# Side-chain replacements in a nanobody against a sugar O-acetyltransferase

The surface this nanobody covers is a patch of short strands and adjoining loops on a sugar O-acetyltransferase from Actinomycetes. Glycine, alanine, proline and valine make up much of it, alongside aromatic and polar residues, including glutamates. All structures and binding outcomes here are computed predictions, with nothing measured in the laboratory.

Target sequence: MNLTSRLNGLPFDDLDARRTVLTEIFGQPIPDSLSILPPFYCDYGLGASFGEHVFINQGCFFLDYGGIAIGDRVLIGPRVTLSTAGHPVELDERYDFITHAPIVIEDDVWIGAAATVTPGVTIGHGSVVGAGAVVARDVPPLSVVTATSAVERKRLKPASPTTGTAAGAVPDG

Starting nanobody sequence: QLQLVESGGGLVQAGGSMRLSCAASRNISRDIMGWHRQAPGKQRELVAKILGSVAFYADSVKGRFTISRDNTKNTVYLQMNSLKVEDTAVYYCAARNTSSGLDYWGQGTQVTVSS

Predicted structure:
């Protein structure tokens, strides 16, 4: 946690300083081709591994104690959560331990903005996760998975004009 | 618990190839599996690791070594090509259980690369 606070406090354009802190966060050399835009958050750091040409947009959260493996050429949109952690679902165990299961993101996957991936999920190569999706099951390769899109429930009326153009002027809509 | 048994080591000439195997005593599909090596007088270092279908390599072996696994046989492999004298080491199979965070190690197998 201290290291991610330090990362996120660095100037946006100080790439060398950010890469130095990222190397400390992940506890290993990172690929030169890895791009992570701040802010970035993780709870462990040592559980995440990255392939070549991975891009991670701003505001992502990795709960990576259970292992997160990200392959080559993966694109991750802003505010994506990858969580390997949970609690037992049974009430009489819920507070006794934390559960973990790994996340695997194969090559060429694109995860859209604000998606959430839950523990134990593998996303197969070349697949696309639509924005806002909650991925709680494995995704086969070369697949597109999406959340339900917004649906118009009501169309509001325009504000009444404060000038003399109000009456009879209705936008075509 | 998990037991790991390495095999396949031995003597090989520089430029040659060798395949190491690691047999696990249980299903390893959710474990981080890896190979580490320790040359005489040096620290143990990561060579390769694999989680699910995604593999990672030390810079010194990229392009020459390939880690793979067969989950139906509970076995992890390390294919070593274009071997160099500096690859001489004891190679250890390792596993990390992703649920518990516990690490398990094999006994090691010697690989000797002669010039």
């Amino acid at each position: 946690m201290n290291l991610t606070s330090r990362l996120n406090g660095l100037p946006f354009d100080d790439l060398d300083a950010r890469r130095t802190v990222l190397t400390e966060i992940f506890g290993q050399p990172i690929p030169d081709s890895l791009s992570i835009l701040p802010p970035f958050y993780c709870d462990y750091g040592l559980g995440a591994s990255f392939g070549e040409h991975v891009f991670i947009n701003q505001g992502c959260f990795f709960l990576d104690y259970g292992g997160i493996a990200i392959g080559d050429r993966v694109l991750i949109g802003p505010r994506v959560t990858l969580s390997t952690a949970g609690h037992p679902v049974e009430l009489d165990e819920r507070y006794d331990f934390i559960t973990h299961a790994p996340i695997v993101i194969e090559d060429d996957v694109w995860i859209g903005a604000a998606a959430t991936v839950t523990p134990g999920v593998t996303i197969g190569h070349g697949s696309v996760v639509g924005a806002g999706a909650v991925v709680a099951r494995d995704v086969p390769p070369l697949s597109v998975v999406t959340a339900t899109s917004a649906v118009e429930r009501k169309r509001l009326k325009p504000a009444s004009p404060t000038t003399g153009t109000a009456a009879g002027a209705v936008p075509d809509g | 618990q998990l037991q790991l048994v390495e095999s396949g080591g031995g003597l090989v000439q520089a430029g040659g190839s060798m395949r190491l195997s690691c047999a696990a005593s249980r299903n390893i599909s959710r474990d981080i599996m890896g190979w580490h090596r320790q040359a005489p007088g040096k620290q143990r270092e990561l060579v390769a690791k694999i989680l699910g279908s995604v593999a990672f390599y030390a810079d010194s072996v990229k392009g020459r070594f390939t880690i793979s696994r067969d989950n139906t046989k509970n076995t992890v492999y390390l294919q070593m090509n274009s071997l160099k004298v500096e690859d001489t080491a004891v190679y250890y199979c390792a596993a990390r259980n992703t649920s518990s965070g516990l690490d398990y190690w094999g006994q090691g197998t010697q690989v000797t690369v002669s010039s």

Residues are numbered sequentially along each chain, not by an antibody scheme, and CDR1, CDR2 and CDR3 are the binder's variable loops. Each step makes one replacement in the reference, the best design so far, and is judged against it. The starting nanobody is the first reference.

1. Is it true that glutamate in place of the binder's Ser53 would leave binding unaffected? Result: No, predicted binding drops sharply. In the reference, this CDR2 serine forms a hydrogen bond with the target's Glu106. The variant cannot be placed reliably on the target, so its contacts are unknown. A likely explanation is that glutamate removes a hydrogen-bond donor and brings a negative charge up to another carboxylate.

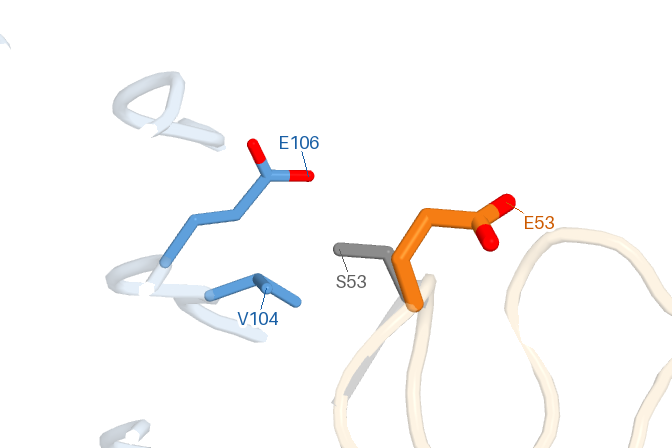
Glutamate (orange) in place of binder Ser53 (gray), with the variant laid onto the reference pose near target Val104 and Glu106 (blue). The close-ups each come from a single predicted structure, whose polar contacts are dashed; the text counts only contacts that most of the models share.

2. Up, down or flat: where does binding go with arginine in place of the binder's Thr98? Result: Down, by a large predicted margin. Thr98, in CDR3, rests against the target's Gly66 and Pro102, whereas the arginine variant has no dependable bound arrangement. Glycine and proline offer close contact to a compact residue, and probably leave little room for a long, charged one.

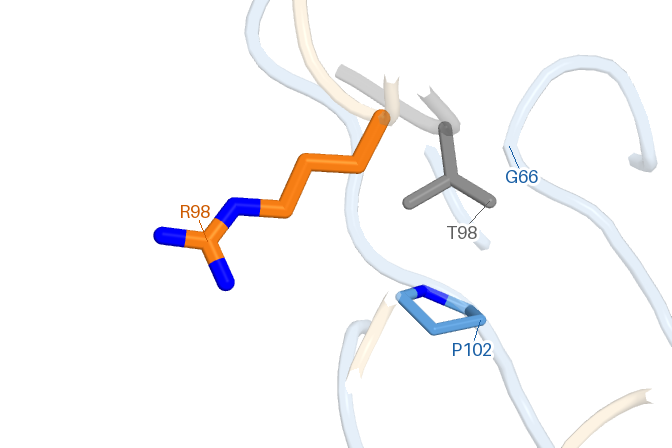
Arginine in place of binder Thr98, superimposed on the reference pose, with target Gly66 and Pro102.

3. If you tried serine in place of the binder's Lys49, what would you anticipate? Result: A steep decline in computed binding. This CDR2 lysine donates a hydrogen bond to the target's Ser49. With serine, the position of the nanobody becomes uncertain. Serine can also form hydrogen bonds, but it is uncharged and presumably too short to span the same gap.

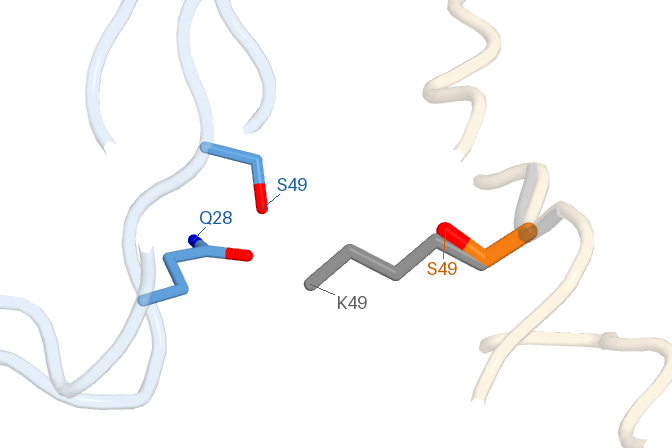
Serine in place of binder Lys49, overlaid on the reference pose, with target Gln28 and Ser49.

4. Is complex formation favoured or disfavoured by tyrosine in place of the binder's Phe56? Result: Disfavoured in the prediction, though less severely than in the earlier steps. The phenyl ring, in CDR2, lies against the target's Ser49, Phe50 and Ala69. Tyrosine adds only a hydroxyl, yet no trustworthy complex emerges. That group may crowd the contact, or give up water without finding a polar partner.

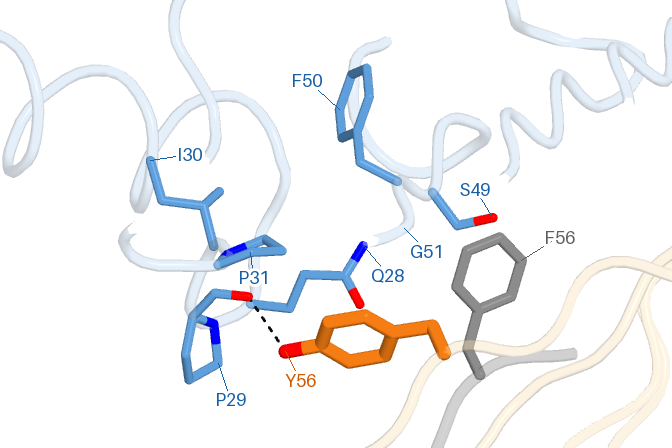
Tyrosine in place of binder Phe56, with target residues including Gln28, Ser49, Phe50 and Gly51.

5. What is the verdict on tyrosine in place of the binder's Ser99? Result: Unfavourable, with much weaker predicted binding. Ser99, in CDR3, hydrogen-bonds to the backbone of the target's His100, and the variant's contacts cannot be assigned. Tyrosine keeps a hydroxyl but carries it at the far end of a bulky ring, probably beyond the spot where that bond can form.

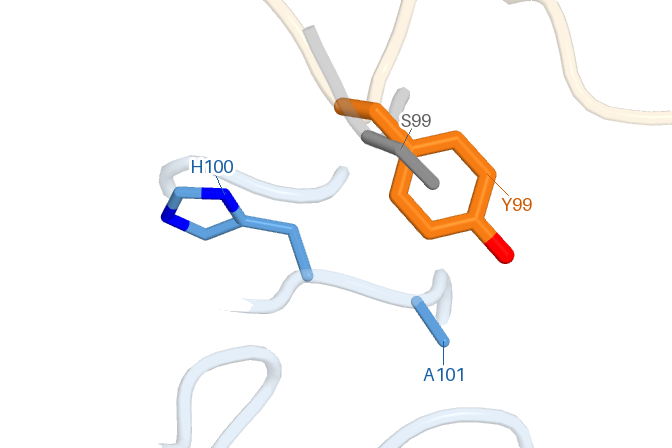
Tyrosine in place of binder Ser99, with target His100 and Ala101.

6. Is it true that valine in place of the binder's Asp103 would make no difference to binding? Result: No, predicted binding rises, and this variant becomes the reference. Neither residue at this CDR3 position keeps a consistent contact with the target. Nearby, however, the backbone of binder Ser99 gains a hydrogen bond to target His100, and the backbone of binder Ser100 gains one to target Tyr65. Exchanging a charge for a branched, nonpolar side chain may help the loop adopt a shape that fits the surface.

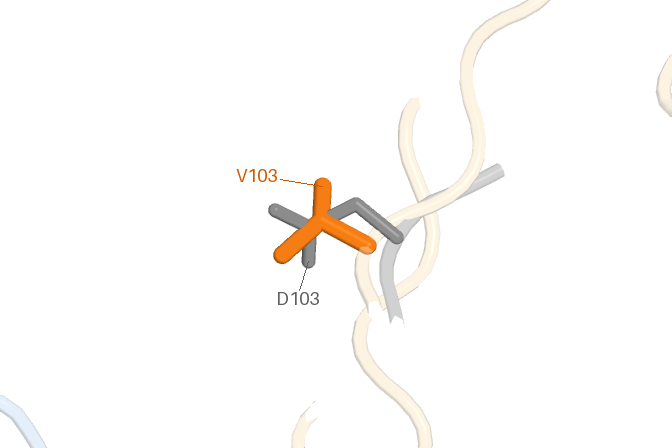
Valine in place of binder Asp103, with no target residue near enough to be drawn.

7. Does binding go up, go down or stay flat with glutamine in place of the binder's Lys49? Result: Down, and heavily so in the prediction. Lysine's hydrogen bond to the target's Ser49 gives way to an ill-defined interface. Glutamine is polar and longer than serine, yet both fare badly here, which suggests that the site depends on lysine's full reach, its positive charge, or both.

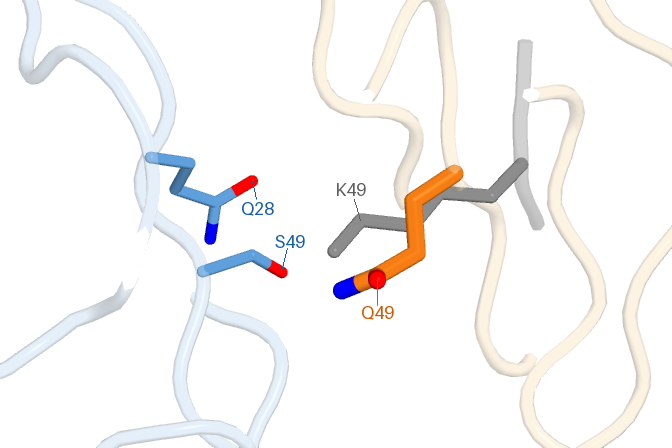
Glutamine in place of binder Lys49, with target Gln28 and Ser49.

8. What outcome would you anticipate from valine in place of the binder's Leu51? Result: A large decline in modelled binding. This CDR2 leucine nestles against the target's Gly67, Ala69, Pro102 and Val104, a largely nonpolar patch. The valine variant finds no convincing fit. Valine is hydrophobic too, but it is shorter and branches closer to the backbone, so it probably cannot fill the same space.

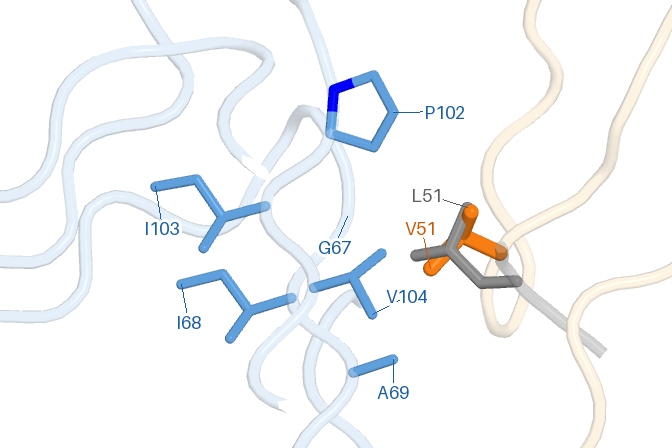
Valine in place of binder Leu51, with target residues including Gly67, Ala69, Pro102 and Val104.

9. Does glycine in place of the binder's Ser53 favour or disfavour the complex? Result: The complex is predicted to be strongly disfavoured. Glycine lacks the hydroxyl that bonds to the target's Glu106, and how this variant would sit is unclear. Charge repulsion cannot explain this outcome, so the loss of the donor is a plausible cause shared with step 1. Glycine may also loosen the loop.

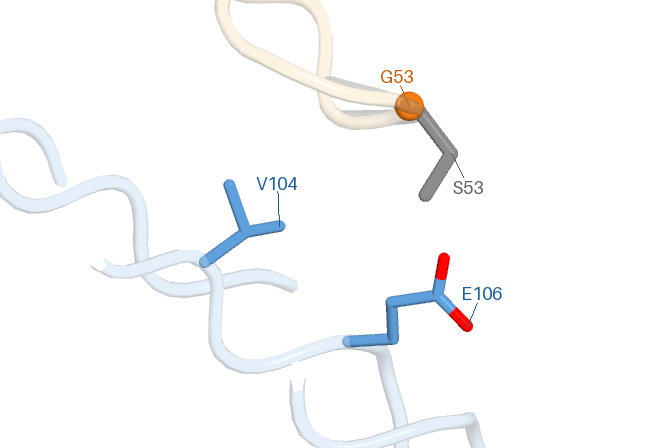
Glycine in place of binder Ser53, with target Val104 and Glu106.

10. What is the verdict on methionine in place of the binder's Gly52? Result: Unfavourable, with computed binding far weaker. Gly52, in CDR2, only grazes the target's Val104, and methionine leaves the complex without a reliable geometry. A light contact need not mean spare room: glycine may permit a close approach, or a backbone turn that positions its neighbours Leu51 and Ser53.

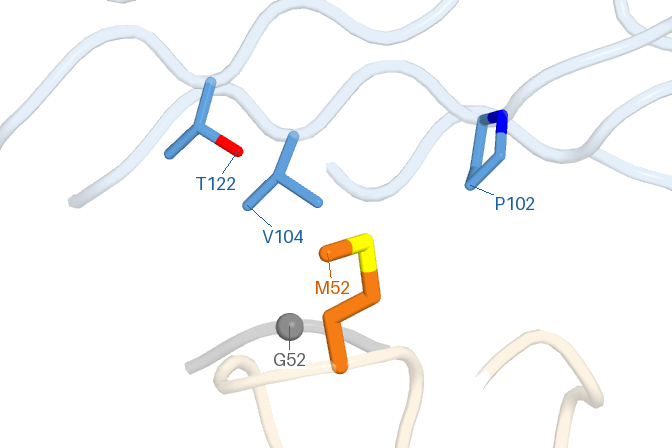
Methionine in place of binder Gly52, with target Pro102, Val104 and Thr122.

11. Is it true that binding would be unaffected by methionine in place of the binder's Thr98? Result: No, it is predicted to fall a long way. Threonine fits against the target's Gly66 and Pro102, while no firm placement is found with methionine. Since neutral methionine and charged arginine both do poorly, excess length or the loss of threonine's particular shape and hydroxyl is a likelier cause than charge alone.

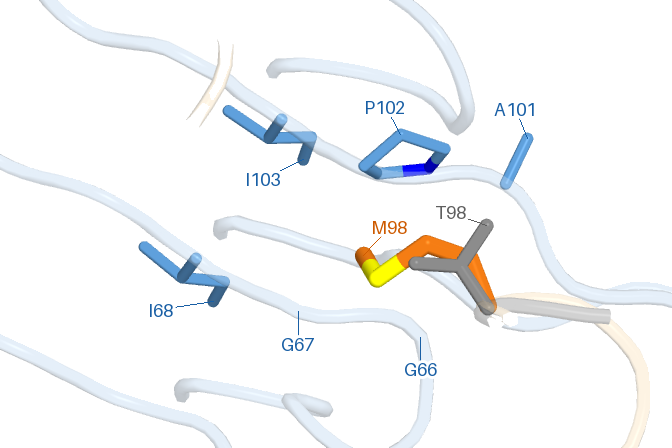
Methionine in place of binder Thr98, laid onto the reference pose, with target residues including Gly66, Gly67, Ala101 and Pro102.

12. Up, down or flat: how does binding respond to phenylalanine in place of the binder's Gly101? Result: Down, with a large predicted loss. This CDR3 glycine just brushes the target's Tyr65. An added ring could in principle stack on that tyrosine, but the variant yields no credible bound structure. The bulk may instead obstruct the approach or distort the loop.

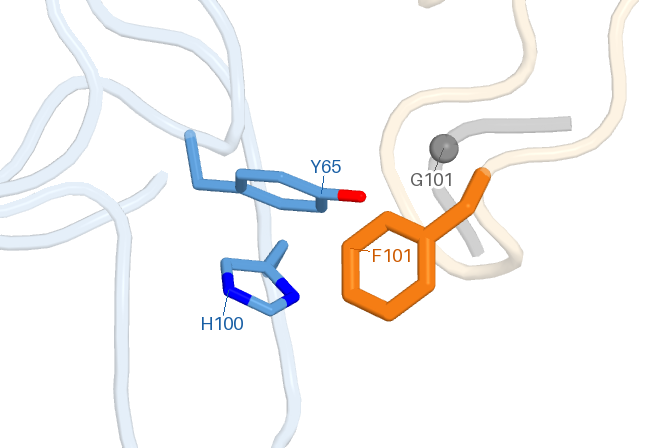
Phenylalanine in place of binder Gly101, with target Tyr65 and His100.

13. If you tried aspartate in place of the binder's Leu51, what would you expect? Result: A severe decline in predicted binding. Leucine covers the target's Gly67, Ala69, Pro102 and Val104, while the aspartate variant's contacts remain unresolved. Burying a carboxylate on such a surface is generally costly. Aspartate is also shorter than leucine, as valine is, so both size and nonpolar character probably matter.

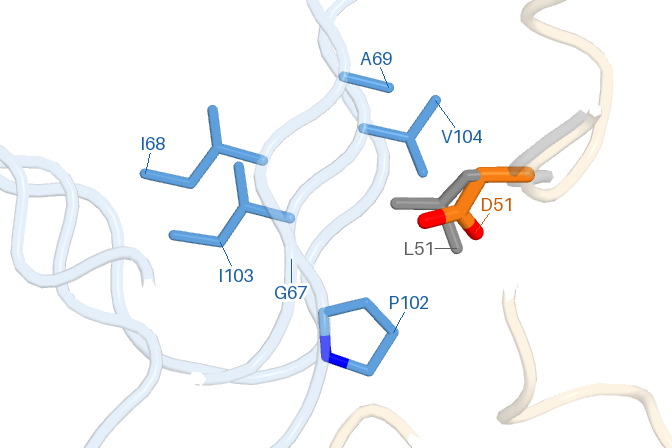
Aspartate in place of binder Leu51, superimposed on the reference pose, with target residues including Gly67, Ala69, Pro102 and Val104.

14. Is complex formation favoured or disfavoured by glutamate in place of the binder's Ile32? Result: Strongly favoured in the prediction, and the variant, which retains Val103, becomes the reference. Ile32, in CDR1, makes only glancing contact with the target's Gly67, and glutamate makes similarly faint contact with the target's Ser49. These contacts do not explain so large a gain.

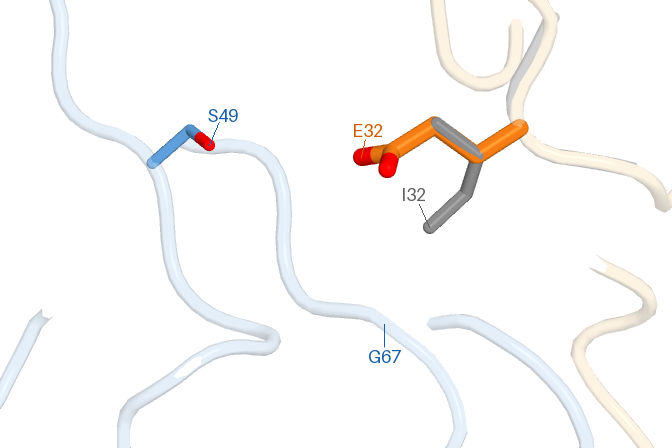
Glutamate in place of binder Ile32, with target Ser49 and Gly67.

15. What is the verdict on aspartate in place of the binder's Asn97? Result: Favourable, as predicted binding improves, and the replacement is kept. Neither side chain at this CDR3 position engages the target persistently. Binder Ser99 even loses its hydrogen bond to the backbone of target His100, although the bond from its own backbone remains. The replacement adds a negative charge with little change in shape, and the contacts leave the benefit unexplained.

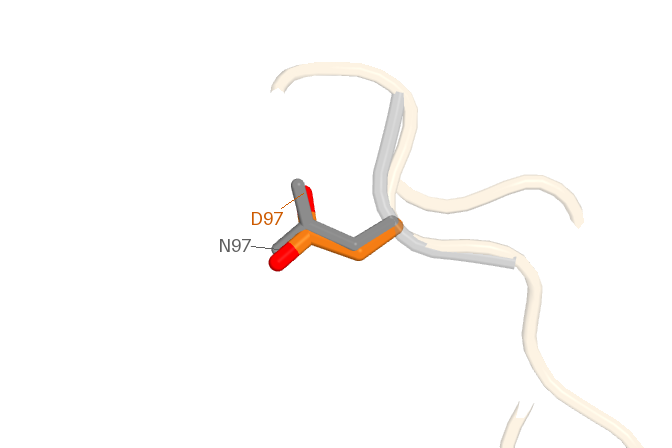
Aspartate in place of binder Asn97, with no target residue close enough to show.

The best design of the series combines glutamate in place of Ile32, aspartate in place of Asn97 and valine in place of Asp103. Its predicted binding is far better than that of the starting nanobody, and its interface is modelled with confidence.

Final nanobody sequence: QLQLVESGGGLVQAGGSMRLSCAASRNISRDEMGWHRQAPGKQRELVAKILGSVAFYADSVKGRFTISRDNTKNTVYLQMNSLKVEDTAVYYCAARDTSSGLVYWGQGTQVTVSS

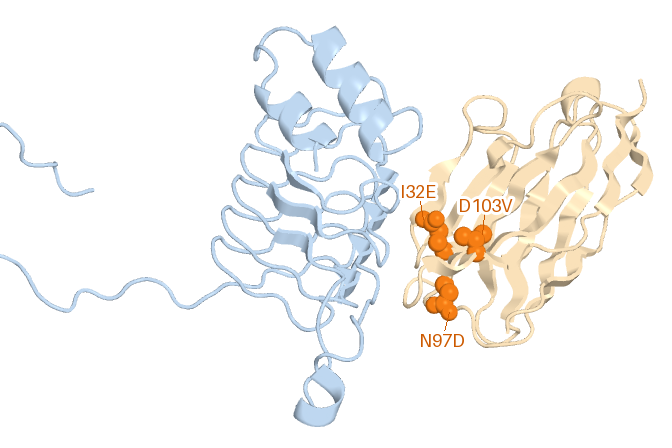
The whole final complex, with the target in pale blue, the binder in pale orange and binder Glu32, Asp97 and Val103 as orange spheres.

What, then, does this target want from a binder? The predictions favour an interface carried mainly by CDR2 and CDR3. In CDR2, they favour nonpolar Leu51 on the patch around target Ala69 and Pro102, and the plain ring of Phe56 against target Ser49, Phe50 and Ala69. Beside these belong hydrogen-bond donors of suitable length: long, charged Lys49 for target Gln28 and Ser49, and short Ser53 for target Glu106. In CDR3, they favour compact Thr98 against target Gly66 and Pro102, and small Ser99 beside target His100.

Other contacts in the final model are untested by replacement. Binder Arg96 and Ser100 hydrogen-bond to target Tyr65, binder Arg30 leans on target Pro102, binder Val54 meets target Ala69, Val104 and Glu106, and Lys62 of the binder's framework forms a salt bridge with target Glu52.

The predicted gains come from binder positions with little or no direct contact, where acidic residues at 32 and 97 and valine at 103 are preferred. Elsewhere in the binder, the predictions argue against adding bulk at Gly52, Thr98, Ser99 or Gly101, shortening or charging Leu51, trading Lys49 for a shorter neutral residue, removing the hydroxyl of Ser53, or adding one to Phe56.